Mutations in a minibinder for a YbjN domain-containing protein

Target, a YbjN domain-containing protein from Cyanophyceae: MSSRLESDIVQMLNEDGWNLVPDKKQGLYVTSFEGENGIYQLYLNVMNLDNQLLITYSYIPIKSPKDKIAAVALLLNKINRELYFGNFEIDYTNGEIAFRNGMHFLGEEFTKYMAVNTISSCAFTVDKYFPAIKFLINTKISPEDALKQVKRDRSSP

Starting binder, an 89-residue minibinder: SKEKHLNIKLNDKALVELMDLLAEFKDIIEITVTVIDSTDDRTIMKFELKVGDKVLTLTVTVSDEVNEEFDEALEEVKEELEDMIKDAA

Predicted structure:
Amino acid sequence: MSSRLESDIVQMLNEDGWNLVPDKKQGLYVTSFEGENGIYQLYLNVMNLDNQLLITYSYIPIKSPKDKIAAVALLLNKINRELYFGNFEIDYTNGEIAFRNGMHFLGEEFTKYMAVNTISSCAFTVDKYFPAIKFLINTKISPEDALKQVKRDRSSP
Amino acid sequence: SKEKHLNIKLNDKALVELMDLLAEFKDIIEITVTVIDSTDDRTIMKFELKVGDKVLTLTVTVSDEVNEEFDEALEEVKEELEDMIKDAA
């Protein structure tokens, strides 16, 4: 049942054009997403625990240098307060920046739209906020000013 | 001291190109960015690019409109930075 559910989820997503391929060493699926602001690796894991979980995550395609980690963490906290789902995190040991989003599904009820929404949220959130993170890493800009640039992405439709 | 300023209008894609150019110099120049004004339709940013006592200031307006002369403006920024770096050496 759980391996059939995993296959069904991956098939639903690949029918939607996500092109997930297995990484058997890590026990997860991986794909590449080209957004407006960069190219990102997306990771998908289906965990069959007491509560079935779909976890998606991605990395910002640059790392923070050590002297910027605290400022990046502050920016990520400000971003996270604006999110309904998921969160950014930074690893203080190596400056890696990730976005993690997940969904619990009880029993065997799962739809294509639930899977698509989970991975789409991961992909578009990373792409939306990458420019702010890049500004903060590469210049002397405040976290508040870095966020102000991001809201321009909503000026169309 | 020695100051110069440029006004640049660009869209979000062109802003990425400007940032990529400036990143090539980030270990040589001090790049300070301040948002002067921000609305739903556009953001005005001040870039202060400093090498020694020389400062190049860019007033950058980011909107959905693109400056027809963006490539020329970007090249002008690059030339000014290179001149500032040479003079500081």

The site combines helical target residues, including Pro131, Lys134, Phe135, Asp145, Lys148 and Gln149, with loop residues such as Thr139, Lys140, Ile141 and Lys151. The binder's second strand forms backbone hydrogen bonds with target Lys140 and Asp145, while its first helix and third strand meet Phe135. All structures and binding outcomes here are computed, with no experiment behind them. Each design is compared with the parent sequence, the best one so far.

Is p.Met45Phe predicted to be tolerated without loss of affinity?

Result: Yes, and predicted affinity even improves greatly. On the binder's third strand, Met45 touches target Phe135; Phe45 keeps that contact and adds Gln149. A rigid aromatic ring probably fills this space better than flexible methionine. Elsewhere, binder Val16 gains contact with target Pro131, while binder Leu15 leaves Phe135. This becomes the parent sequence.

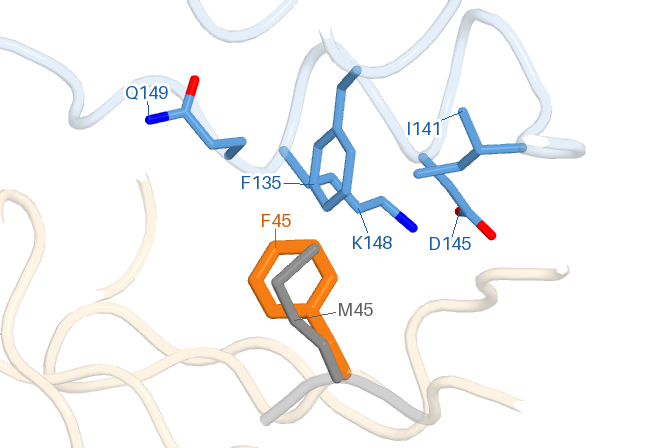
Binder mutation p.Met45Phe, old side chain gray and new one orange, with target Phe135, Ile141, Asp145, Lys148 and Gln149 in blue. These views use one predicted model apiece and draw its polar contacts as dashes; the discussion ignores those that don't recur across predictions.

Does the modelled binder bind the target better with p.Ile31Phe?

Result: No, it is predicted to bind far worse. Ile31, on the second strand, rests against target Thr139 and pairs its backbone with Lys140. With phenylalanine, the binder cannot be placed reliably. The ring may be too bulky for the strand to stay paired. Ile31 stays.

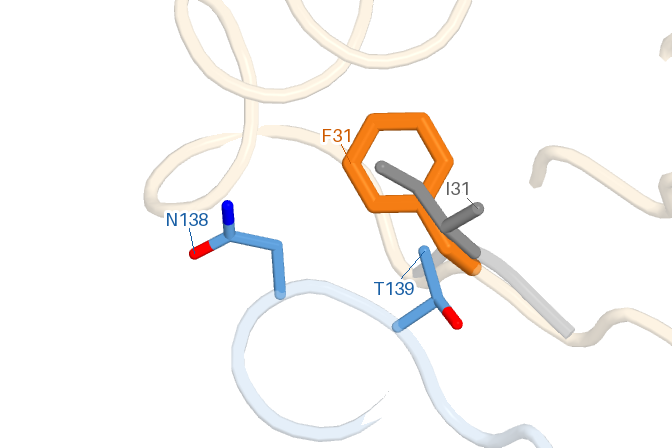
Binder p.Ile31Phe beside target Asn138 and Thr139.

Is the p.Asp64Lys variant predicted to be the better binder?

Result: No, it is predicted worse. In the parent sequence, binder loop residue Asp64 forms a salt bridge with target Lys151, which Lys64 only grazes. The reversal removes an attraction and brings like charges together, a likely cause of the decline. Asp64 stays.

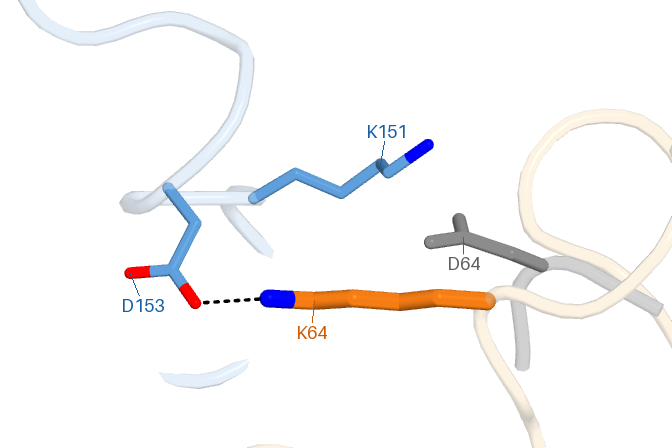
Binder p.Asp64Lys with target Lys151 and Asp153.

Would p.Val16Gln/p.Ile31Tyr/p.Thr34His be expected to make binding worse or better?

Result: Far worse, by prediction. In the parent sequence, first-helix Val16 meets target Pro131, Ile31 meets Thr139 and Lys140, and second-strand Thr34 brushes Asp145. The variant has no dependable bound structure. Another aromatic ring at position 31 is suspect, but the three effects cannot be separated. None is kept.

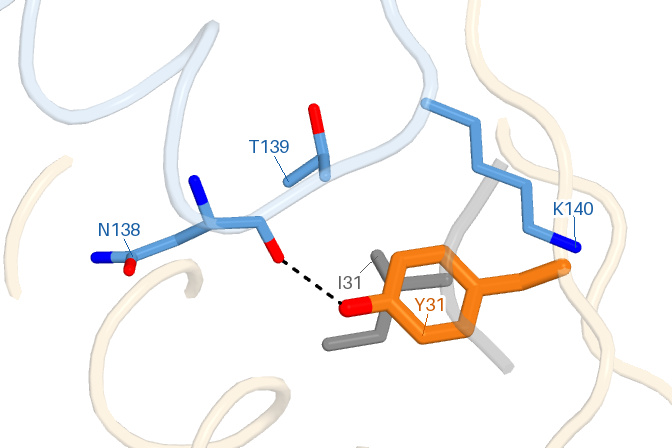
The binder's p.Ile31Tyr mutation near target Asn138, Thr139 and Lys140.

Does p.Ala23Ser/p.Ile31Tyr/p.Val35Tyr tend to improve or spoil modelled binding?

Result: It spoils predicted binding severely. First-helix Ala23 normally touches target Asn138. Val35 lies against Asp145 and Lys148, and its backbone hydrogen-bonds to Asp145. After the mutations, the binder's placement is uncertain. Tyrosines at 31 and 35 could crowd the second strand, though no single mutation can be blamed. The parent sequence stands.

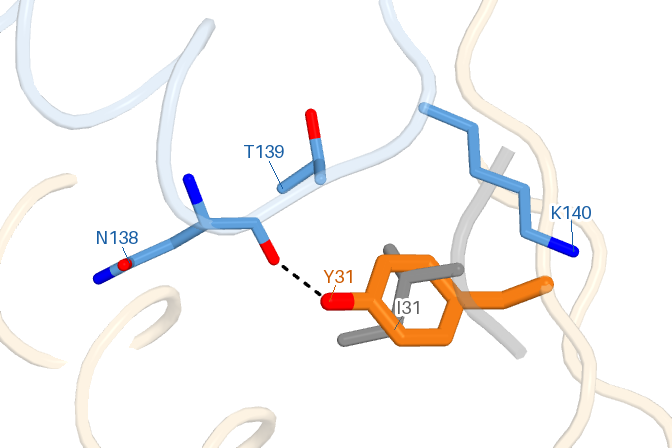
Target Asn138, Thr139 and Lys140 around binder p.Ile31Tyr.

Is p.Asp64Ser a predicted gain-of-affinity mutation?

Result: No, it reduces predicted affinity. The salt bridge to target Lys151 disappears, and Ser64 makes no consistent contact. Since neutral serine and positive lysine both fall short, the negative charge itself appears useful. Asp64 remains.

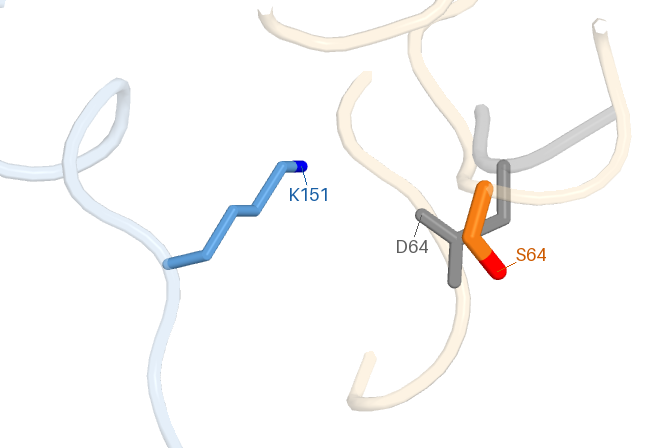
Binder p.Asp64Ser opposite target Lys151.

Is p.Ser38Glu expected to be tolerated without loss of affinity?

Result: Yes, and computed affinity improves. On the second strand, Ser38 scarcely reaches target Lys148. The longer, negatively charged glutamate lies against that lysine and forms a salt bridge with it, plausibly explaining the gain. Glu38 joins Phe45 in the parent sequence.

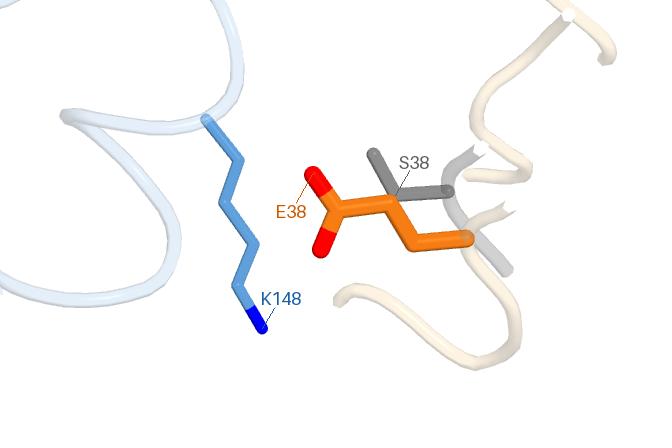
Binder p.Ser38Glu next to target Lys148.

Does the binder bind better in the model with p.Glu38Arg?

Result: No, predicted binding is worse. Arginine still touches target Lys148, adds contact with Arg152 and hydrogen-bonds to the Val150 backbone. However, it loses the salt bridge and puts positive charge near Arg152. Charge matching seems to outweigh the added contacts, and Glu38 stays.

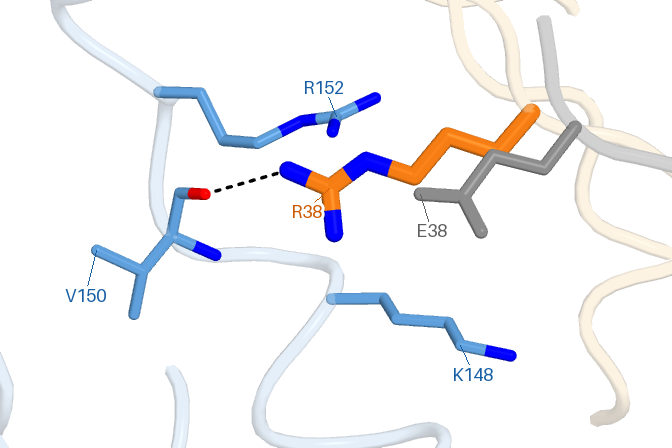
Binder p.Glu38Arg among target Lys148, Val150 and Arg152.

Is the p.Val35Lys variant predicted to be the better binder?

Result: No, it is predicted far worse. Compact Val35 sits against target Asp145 and Lys148, whereas the lysine variant yields no trustworthy complex. Although lysine might pair with Asp145, its length and its charge near Lys148 may disturb the strand and its backbone hydrogen bond. Val35 is retained.

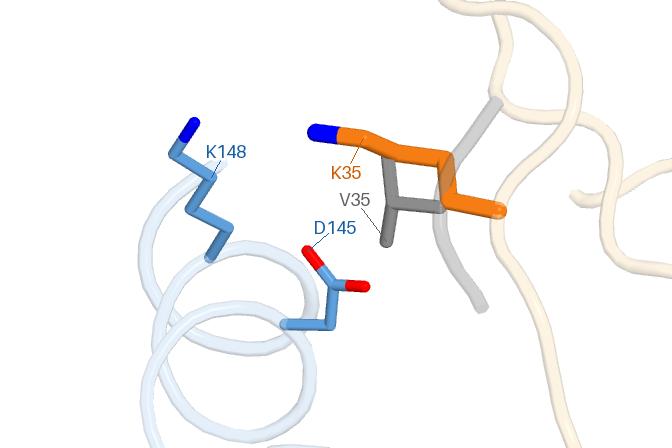
Binder p.Val35Lys with target Asp145 and Lys148.

Would p.Val33Tyr make modelled binding worse or better?

Result: Far worse, as modelled. Second-strand Val33 nestles among target Phe135, Thr139 and Ile141 while its backbone pairs with Lys140. With tyrosine, no reliable binding arrangement emerges. This largely hydrophobic space probably has no room for a large ring, and the mutation is dropped.

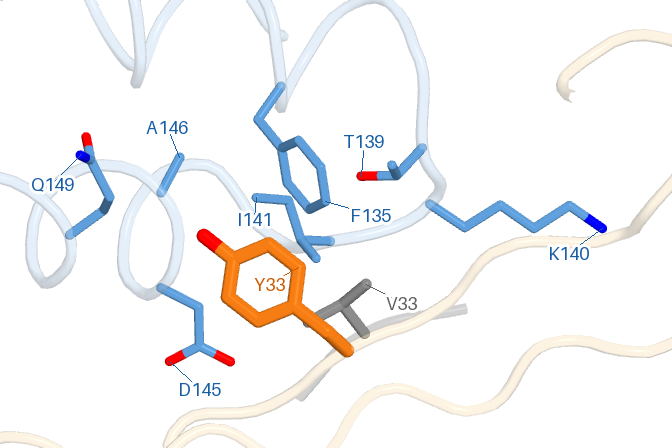
Binder p.Val33Tyr amid target residues including Phe135, Thr139, Lys140 and Ile141.

Does p.Asp12Tyr/p.Ile31Gln/p.Val33Ala tend to improve or spoil predicted binding?

Result: It improves predicted binding. First-helix Tyr12 touches target Lys151, as Asp12 does before it. Gln31 and Ala33 both lose contact with Thr139 but keep their backbone bonds to Lys140, and Ala33 still meets Phe135 and Ile141. Elsewhere, binder Thr34 gains a hydrogen bond to target Asp145, the backbone of binder Asp40 bonds to Arg154, and Phe45 reaches Lys148. Binder Ala23 and Lys26 lose their contacts with target Asn138, and Glu30 no longer presses against Lys140. The binder may be settling toward the Asp145 end of the site, but no mutation can be credited alone. All three enter the parent sequence.

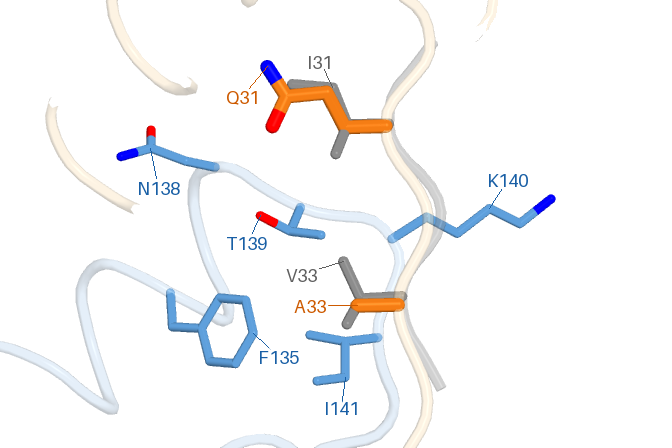
Binder p.Ile31Gln/p.Val33Ala with target Phe135, Asn138, Thr139, Lys140 and Ile141.

Is p.Thr34Ser a gain-of-affinity mutation in the model?

Result: No, predicted affinity is essentially unchanged. Thr34 hydrogen-bonds to target Asp145, which serine only brushes, and the bond from binder Asp40 to target Arg154 also goes. These bonds apparently contribute little. The parent sequence keeps Thr34.

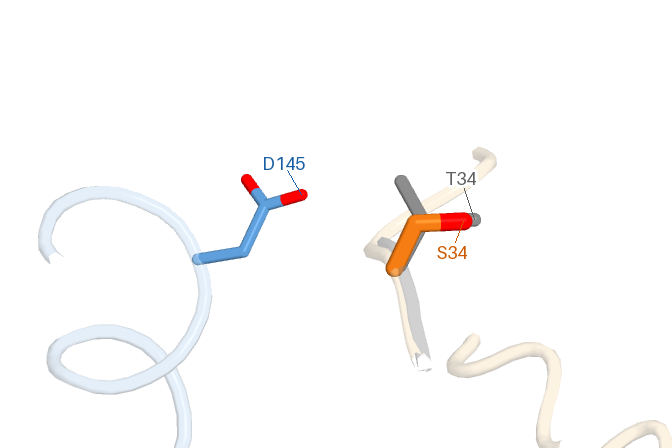
Binder p.Thr34Ser beside target Asp145.

Is p.Val35Lys/p.Phe47Met/p.Asp64Tyr tolerated without loss of predicted affinity?

Result: No, much predicted affinity is lost. The mutations replace Val35 beside target Asp145 and Lys148, third-strand Phe47 against Phe135, and the acid that pairs with Lys151. The resulting complex is too uncertain to interpret. Lys35 alone causes a similar collapse in an earlier parent sequence and may suffice here, leaving the effects of Met47 and Tyr64 unknown. None is carried forward.

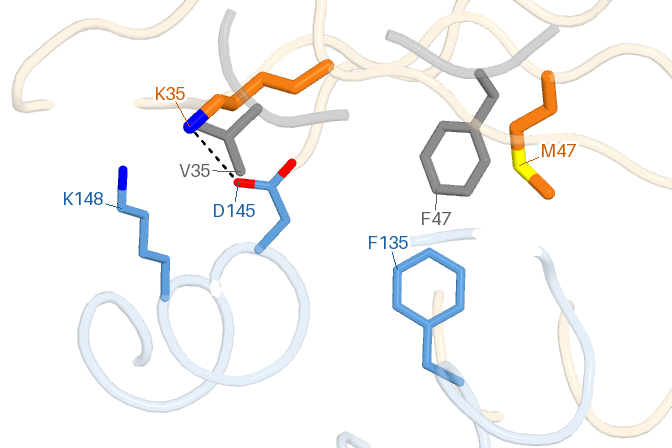
Binder p.Val35Lys/p.Phe47Met near target Phe135, Asp145 and Lys148.

Is the binder expected to bind better with p.Met19Ile?

Result: No, it is predicted about the same. First-helix Met19 touches target Pro131, Phe135 and Gln149. Isoleucine trades Pro131 for Lys134 and keeps the others, while binder Gln31 gains contact with target Thr139. Either hydrophobic side chain seems to cover this patch adequately. Met19 stays.

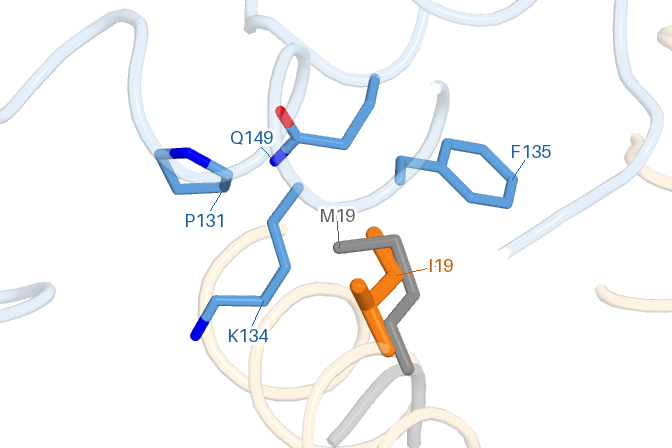
Binder p.Met19Ile with target Pro131, Lys134, Phe135 and Gln149.

Is the p.Thr34Asn variant predicted to be the better binder?

Result: No, it is predicted comparable. Asparagine gives up threonine's hydrogen bond and makes only marginal contact with target Asp145. As with serine, this suggests that the bond is dispensable. Thr34 remains.

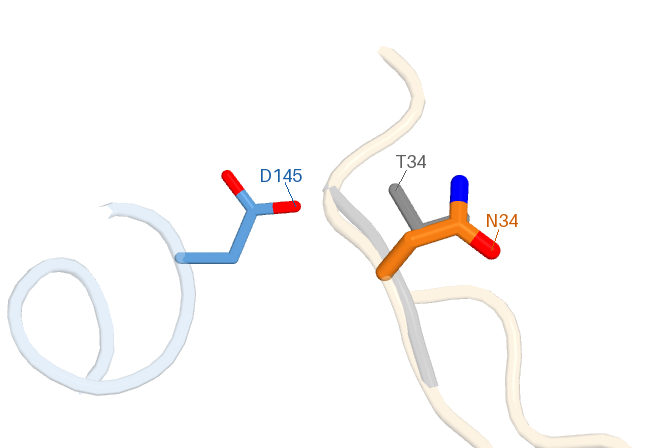
Binder p.Thr34Asn facing target Asp145.

The best design carries p.Asp12Tyr/p.Ile31Gln/p.Val33Ala/p.Ser38Glu/p.Met45Phe. It is predicted to bind far better than the starting binder, with a confidently modelled interface.

Final binder: SKEKHLNIKLNYKALVELMDLLAEFKDIIEQTATVIDETDDRTIFKFELKVGDKVLTLTVTVSDEVNEEFDEALEEVKEELEDMIKDAA

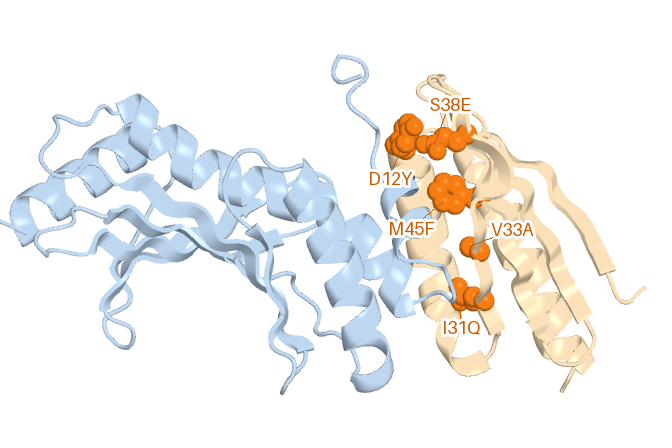
The whole final complex, with the target pale blue, the binder pale orange and the side chains that differ from the start as orange spheres.

For this target, the predictions favor hydrophobic cover over Phe135, supplied by binder positions 19, 33, 45 and 47. Phenylalanine is strongly preferred to methionine at 45, while methionine and isoleucine serve equally at 19. They also favor a second strand whose backbone bonds to target Lys140 and Asp145, with a small side chain at binder position 33, valine at 35, and isoleucine or, in the combination tested, glutamine at 31. Position 34 accepts threonine, serine or asparagine. Acidic residues at binder positions 38 and 64 suit target Lys148 and Lys151. The changes to avoid, according to the predictions, are aromatic rings at 31 or 33, lysine at 35, and replacing either acid with a neutral or positive side chain.